The starting design is a 72-residue minibinder that lays its third and fourth helices against a largely helical site on its target, an RNA polymerase sigma-70 region 2 domain-containing protein from Odoribacteraceae.

Target sequence: MRDNERFIVDLNKKRETAWQQLYEEFYPALCTYAAKLTHDNVGVEDIVQEGMIGLWDSSLQFPNVKSLAGWLYKAVYNRALNMIRDRDNARRLLGNYTSGISLNCGLVLI

Starting design: MIEELKRVADKFINGEGVSEDELREVFRKFFKEVPDEDFFAAMHEVLVFFADRGSERLLEIFFSVSDEVMNE

Structure prediction before any mutation:
């Protein structure tokens, strides 16, 4: 009997030992992945932890390790995407503001 | 298998004659043929490769195919 089958059964039952194994196996990899998605390591641990908390709070049942991995990486991707979009929007607004100030040096009358 | 997938994905994002349908076929083959015991490492390597490319399109297609295969 493969360890993955026992792991999935225990994870679906929300057993703490399976949760610990999930962290040990997935957390470092997911953090590396999220850092590459965002090109930054700020907030990466939060993204990964929020994805894993989403798993714990869900009623999802995984038939196998493949479906679990797919779900986790997708959850991290979606959260990282939101972070990137929020950061890009903030940088765009900041850039527009500083460009407007530069173009309107007379406005800096102040 | 992973090398072929990476090569096809690079061609797709570079516009080098790979259609989305061809890309989806390669992804489907990956999900069906990678053994469960190798799946974590293989999936991680592929997704990091796509993340390094900065291609949301590759990632979204990959997850779409994953959903299709897992619902079979």
């Amino acid at each position: 009997m493969r360890d993955n089958e026992r792991f999935i059964v225990d994870l679906n039952k929300k057993r703490e030992t399976a949760w610990q194994q999930l962290y040990e196996e997935f957390y470092p990899a997911l953090c590396t992945y999220a850092a590459k998605l965002t090109h930054d390591n700020v907030g990466v641990e939060d993204i990964v932890q929020e994805g894993m908390i989403g798993l714990w709070d869900s009623s999802l049942q995984f038939p196998n390790v493949k479906s679990l991995a797919g779900w986790l990486y997708k959850a991290v991707y979606n959260r990282a995407l939101n972070m990137i979009r929020d950061r890009d929007n903030a940088r765009r607004l900041l850039g527009n503001y500083t460009s407007g100030i530069s173009l309107n040096c007379g406005l800096v009358l102040i | 298998m992973i090398e072929e997938l990476k090569r096809v994905a690079d061609k797709f994002i570079n516009g080098e004659g790979v259609s989305e349908d061809e890309l989806r076929e390669v992804f489907r083959k990956f999900f069906k043929e990678v053994p469960d015991e190798d799946f974590f490492a293989a999936m991680h390597e592929v997704l990091v490769f796509f993340a390094d490319r900065g291609s949301e399109r590759l990632l979204e297609i990959f997850f779409s195919v994953s959903d299709e295969v897992m619902n079979e």

Helix 3 runs across the target's Phe26, Tyr33, Lys36 and Tyr73, while helix 4 reaches its Lys74, Tyr77 and Leu81. Every structure and binding outcome here is a computed prediction, not a measurement. Each candidate is built on the best design so far, called the parent.

The first candidate combines A51K and E60R. The binder's Ala51 nestles against the target's Tyr33, Lys36 and Leu37, and Glu60 lies against and hydrogen-bonds to the target's Tyr77. One would expect this variant to bind far more weakly than the parent. The prediction cannot place it reliably on the target. A long, positive side chain may fit poorly in alanine's space beside the target's lysine, but the charge reversal at position 60 could also be responsible. Both changes are dropped.

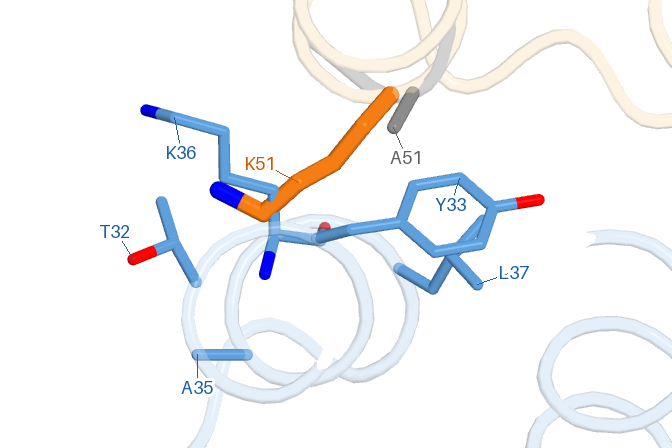
A51K, laid onto the parent's pose near the target's Tyr33, Lys36 and Leu37, with the old side chain gray, the new one orange and target residues blue. Here and below, any dashes link polar atoms that lie close in one sampled model; some don't hold up in repeat predictions, and the text doesn't count them.

Next come E37H and E60D. The binder's Glu37 only grazes the target's Asn4, while Glu60 has its hydrogen bond to the target's Tyr77. In this variant, the predicted hold on the target is about the same. His37 brushes the target's Arg2, and the shorter Asp60 still bonds to Tyr77, so little seems to be gained or lost. The parent stays.

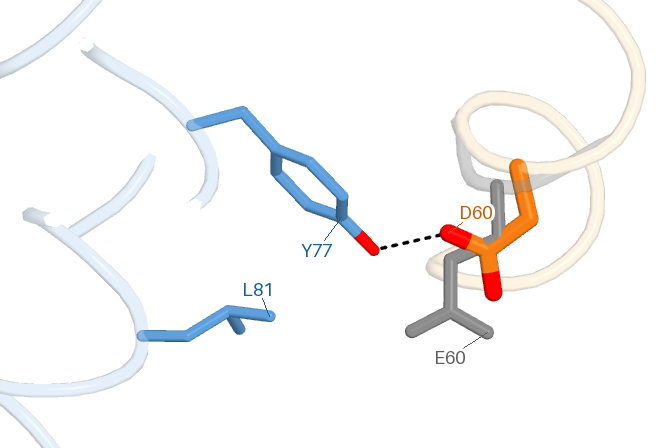
E60D beside the target's Tyr77 and Leu81.

V34I and F39L both border the target's Lys66, which the binder's loop residue Val34 hydrogen-bonds through backbone and Phe39 rests against. Grafting them onto the parent loosens its modelled grip. Leu39 still meets that lysine, but Ile34 loses the hydrogen bond. A disturbed loop or the loss of a broad aromatic face could explain the result, and neither change is kept.

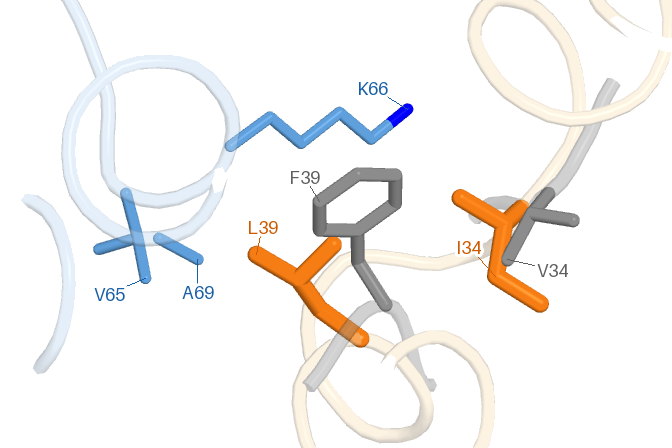
F39L and V34I near the target's Val65, Lys66 and Ala69.

The next candidate carries P35E and V48Y. The binder's Pro35 is a loop residue with no lasting target contact, whereas Val48 sits against the target's Tyr33 and Lys36. One would expect the variant to bind more weakly. Glu35 finds no partner. Tyr48 adds contact with the target's Thr32 and a hydrogen bond to its Ala29 backbone, but the binder's Met43, Asp52 and Glu60 each lose some packing. The large ring may nudge the helices out of place, or the loop may miss its rigid proline. The pair is discarded.

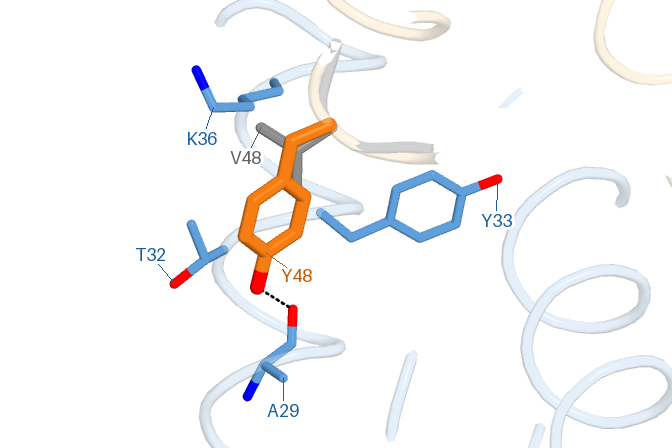
V48Y among the target's Ala29, Thr32, Tyr33 and Lys36.

D36E and F40I alter the start of helix 3, where the binder's Asp36 forms a salt bridge with the target's Lys66 and Phe40 touches the target's Phe26. In this variant, the computed hold is stronger. Glu36 gives up the salt bridge to lie against the target's Val65 and hydrogen-bond to its backbone, while Ile40 touches both Phe26 and Val65. A closer fit around that valine is a plausible reason, though the credit cannot be divided. This candidate becomes the parent.

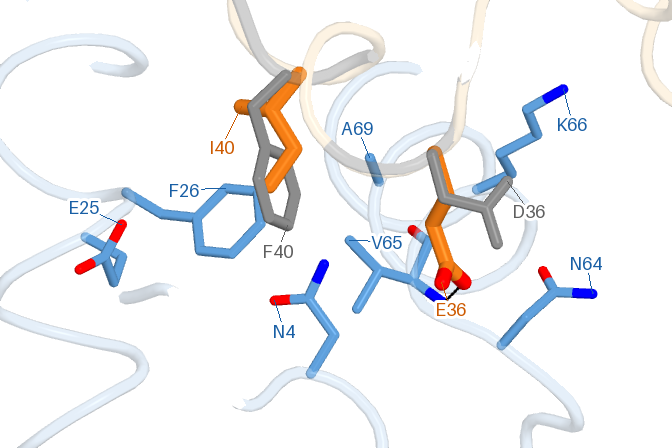
F40I and D36E near the target's Phe26, Val65 and Lys66.

L47V shortens a binder side chain that contacts the target's Tyr33 and Tyr73. The change leaves the predicted grip essentially unchanged. Valine reaches both rings, which suggests that a smaller hydrophobic residue is enough. The parent keeps Leu47.

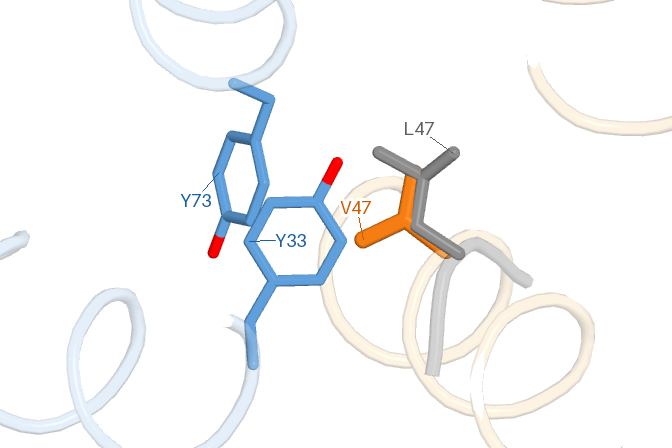
L47V with the target's Tyr33 and Tyr73.

L59H replaces a helix 4 leucine that leans on the target's Tyr77. One would expect the variant to bind more tightly. His59 keeps that contact and also reaches the target's Tyr33, touching it and forming a hydrogen bond, although the binder's Glu60 lets go of Tyr77. A flat ring with polar nitrogens probably suits tyrosines, which offer both an aromatic face and a hydroxyl. The change is carried forward.

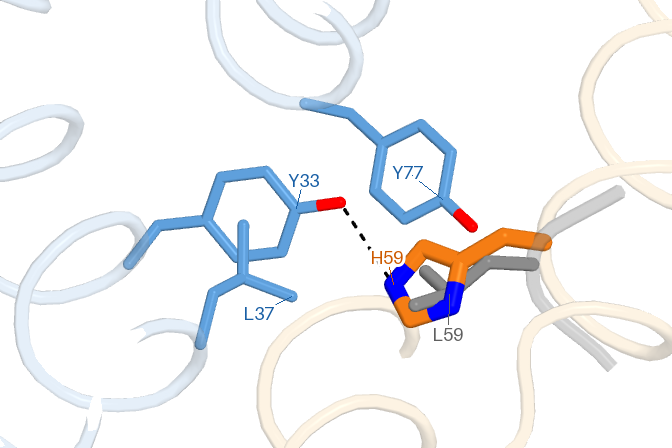
L59H near the target's Tyr33, Leu37 and Tyr77.

E37M changes a binder glutamate that, in this parent, just skims the target's Met1. The modelled hold is about the same. The new methionine makes no persistent contact, so its hydrophobic side chain apparently has nothing to cover. It is not adopted.

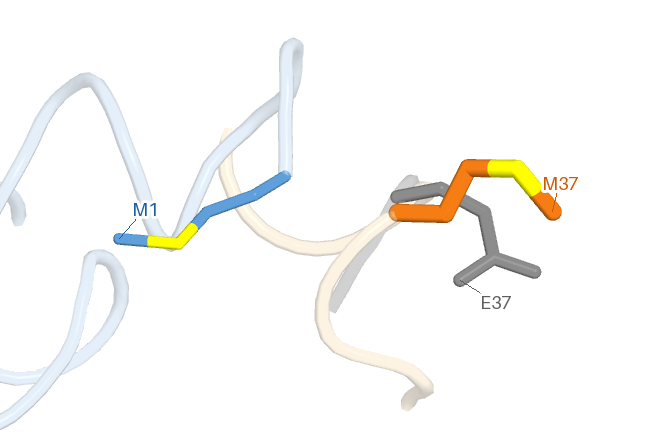
E37M near the target's Met1.

F63L removes a binder ring that lies against the target's Tyr73, Lys74 and Tyr77. Grafting it onto the parent loosens the predicted grip. Leucine retains Lys74 and Tyr77 but misses Tyr73, and the binder's Met43 loses that tyrosine too. The site seems to need an aromatic ring's breadth, so Phe63 stays.

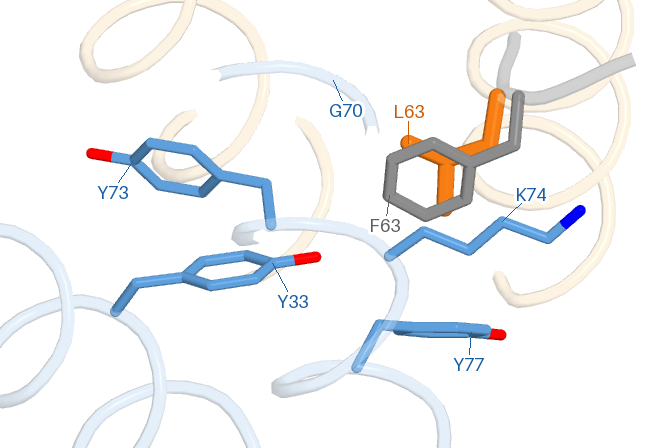
F63L among the target's Tyr73, Lys74 and Tyr77.

L47K returns to the binder leucine that touches the target's Tyr33 and Tyr73. One would expect this variant to bind more weakly. Lysine still contacts both rings, but the binder's Val48 loses Tyr33, and Glu36 trades its hydrogen bond to the target's Val65 for one to Asn4. Since valine is tolerated here, the likely cost lies in fitting a long, charged side chain into a hydrophobic spot. The change is dropped.

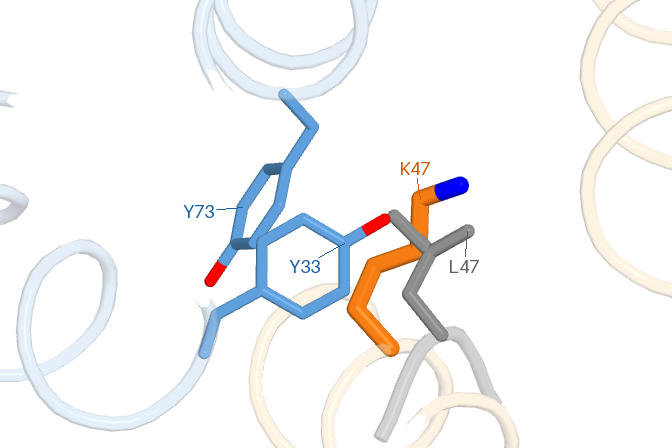
L47K with the target's Tyr33 and Tyr73.

E56P replaces a binder glutamate that touches the target's Leu81 and, in this parent, forms a salt bridge with its Arg85. The computed hold is about the same. Proline gives up both contacts and only brushes the target's Tyr77, which suggests that this edge of the site contributes little. The parent stays.

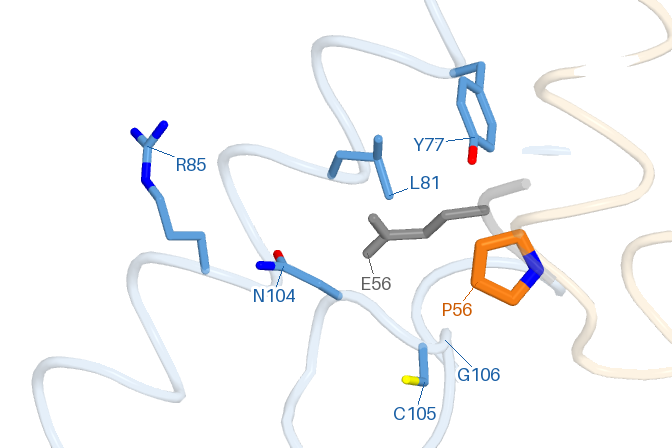
E56P near the target's Tyr77, Leu81 and Arg85.

F63Y adds a hydroxyl to the binder ring that meets the target's Tyr73, Lys74 and Tyr77. The change leaves the modelled grip much as it was. Tyr63 keeps those contacts and hydrogen-bonds to the target's Tyr33 and the backbone of its Tyr73. The ring appears to be what matters, and the new bonds may only repay the cost of taking the hydroxyl out of water. Phe63 is retained.

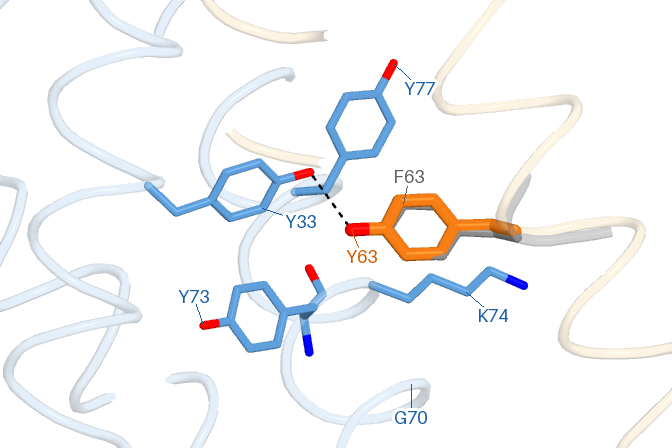
F63Y with the target's Tyr33, Tyr73, Lys74 and Tyr77.

M43F and D67E come together. The binder's Met43 covers the target's Ala69, Gly70 and Tyr73, and Asp67 forms a salt bridge with its Lys74. One would expect the variant to bind about as tightly as the parent. Phe43 covers the same patch and Glu67 preserves the bridge, so each seems to do its predecessor's job. Neither is carried forward.

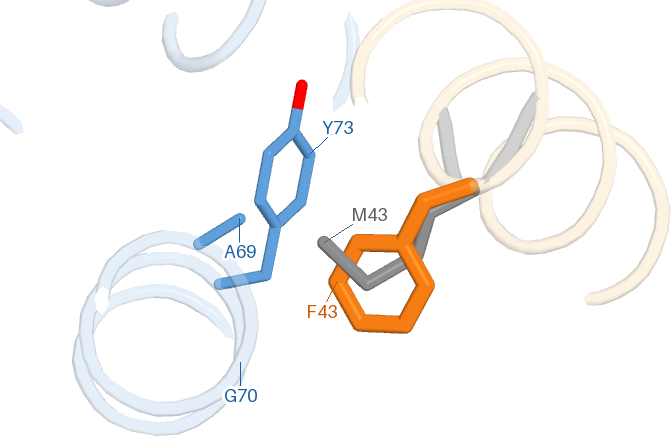
M43F over the target's Ala69, Gly70 and Tyr73.

Another pairing is K32R with D67N. The binder's Lys32 has only glancing contact with the target's Lys66, while Asp67 bridges to the target's Lys74. The predicted hold is about the same. Arg32 remains marginal, and the neutral Asn67 loses steady contact altogether. The salt bridge looks dispensable, perhaps because water competes for both charges. The parent stays.

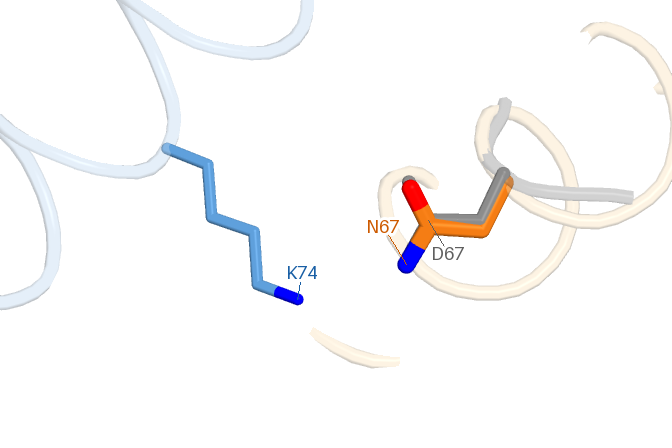
D67N beside the target's Lys74.

S66H enlarges a helix 4 serine that hardly reaches the target's Gly70. Grafting it onto the parent improves the predicted grip. His66 lies against the target's Ser67 and Gly70 and hydrogen-bonds to the backbone of the target's Lys66. Glycine has no side chain, so the ring probably fills space that serine leaves empty. This candidate becomes the parent.

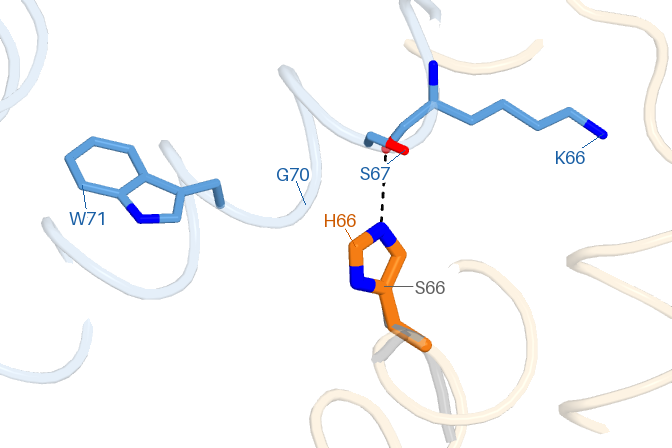
S66H near the target's Lys66, Ser67, Gly70 and Trp71.

E37S trims the binder glutamate that now grazes the target's Asn4. One would expect the variant to bind about as tightly as the parent. Serine makes no lasting contact and, like histidine and methionine before it, points to a position on the fringe of the interface. It is not kept.

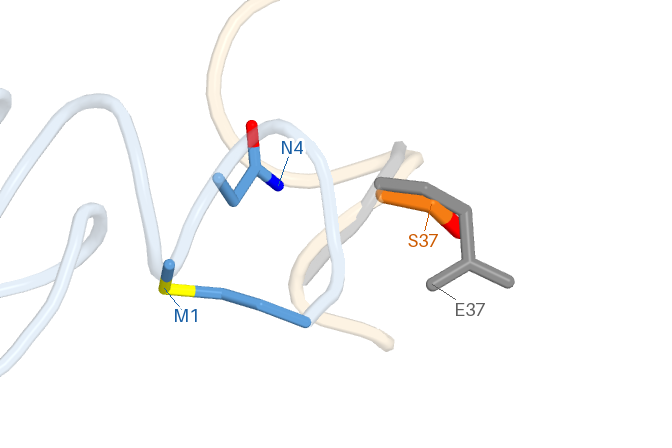
E37S near the target's Met1 and Asn4.

E60D is now tried alone, in a parent whose Glu60 no longer holds steady contact with the target. The modelled hold is essentially unchanged. Asp60 restores a hydrogen bond to the target's Tyr77, which again suggests that this bond is worth little. Glu60 remains.

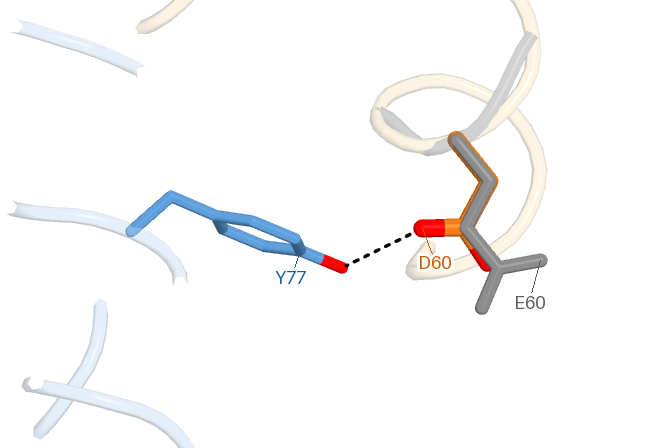
E60D beside the target's Tyr77.

E20D shortens a helix 2 glutamate with no regular target contact. The change leaves the computed grip about the same. Aspartate has the same charge and is likewise out of reach of the target, so the parent stays.

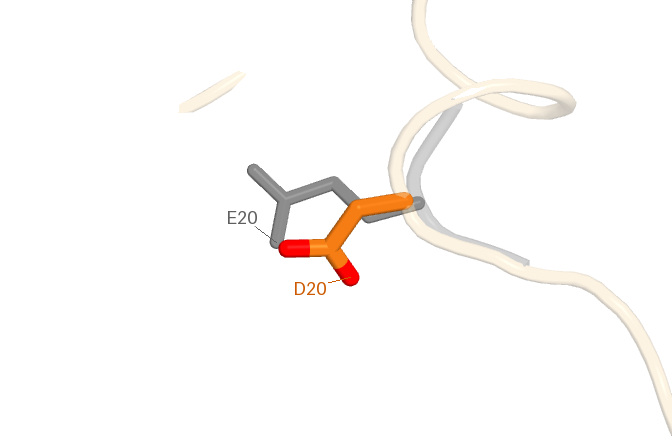
E20D, with no target residue close enough to draw.

The best design overall carries D36E, F40I, L59H and S66H. It is predicted to bind far more tightly than the starting design, with a confidently modelled interface.

Final design: MIEELKRVADKFINGEGVSEDELREVFRKFFKEVPEEDFIAAMHEVLVFFADRGSERLHEIFFSVHDEVMNE

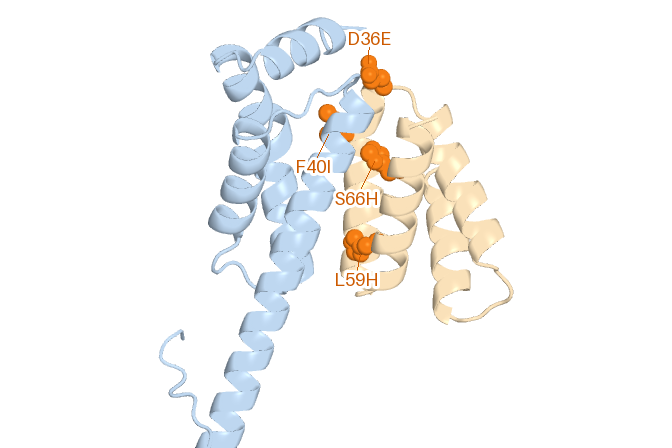
The whole final complex, with the target pale blue, the binder pale orange and side chains that differ from the start as orange spheres.

The predictions favor a binder that covers the target's Tyr33, Tyr73 and Tyr77 closely. That means an aromatic ring at binder position 63, a histidine at 59 to span Tyr33 and Tyr77, leucine or valine at 47, and methionine or probably phenylalanine at 43. They also favor histidine at 66, against the target's Ser67 and Gly70, and Glu36 together with Ile40 around its Val65.

They disfavor lysine at binder position 47 and leucine at 63. On the less certain evidence of paired changes, it is prudent to keep Val34, Pro35 and Phe39, avoid bulk at 48, and avoid long positive side chains at 51 and 60. Binder positions 20, 32, 37, 56 and 67 tolerate the changes tried. An added hydrogen bond does not by itself improve predicted binding here, since each gain comes with new packing as well.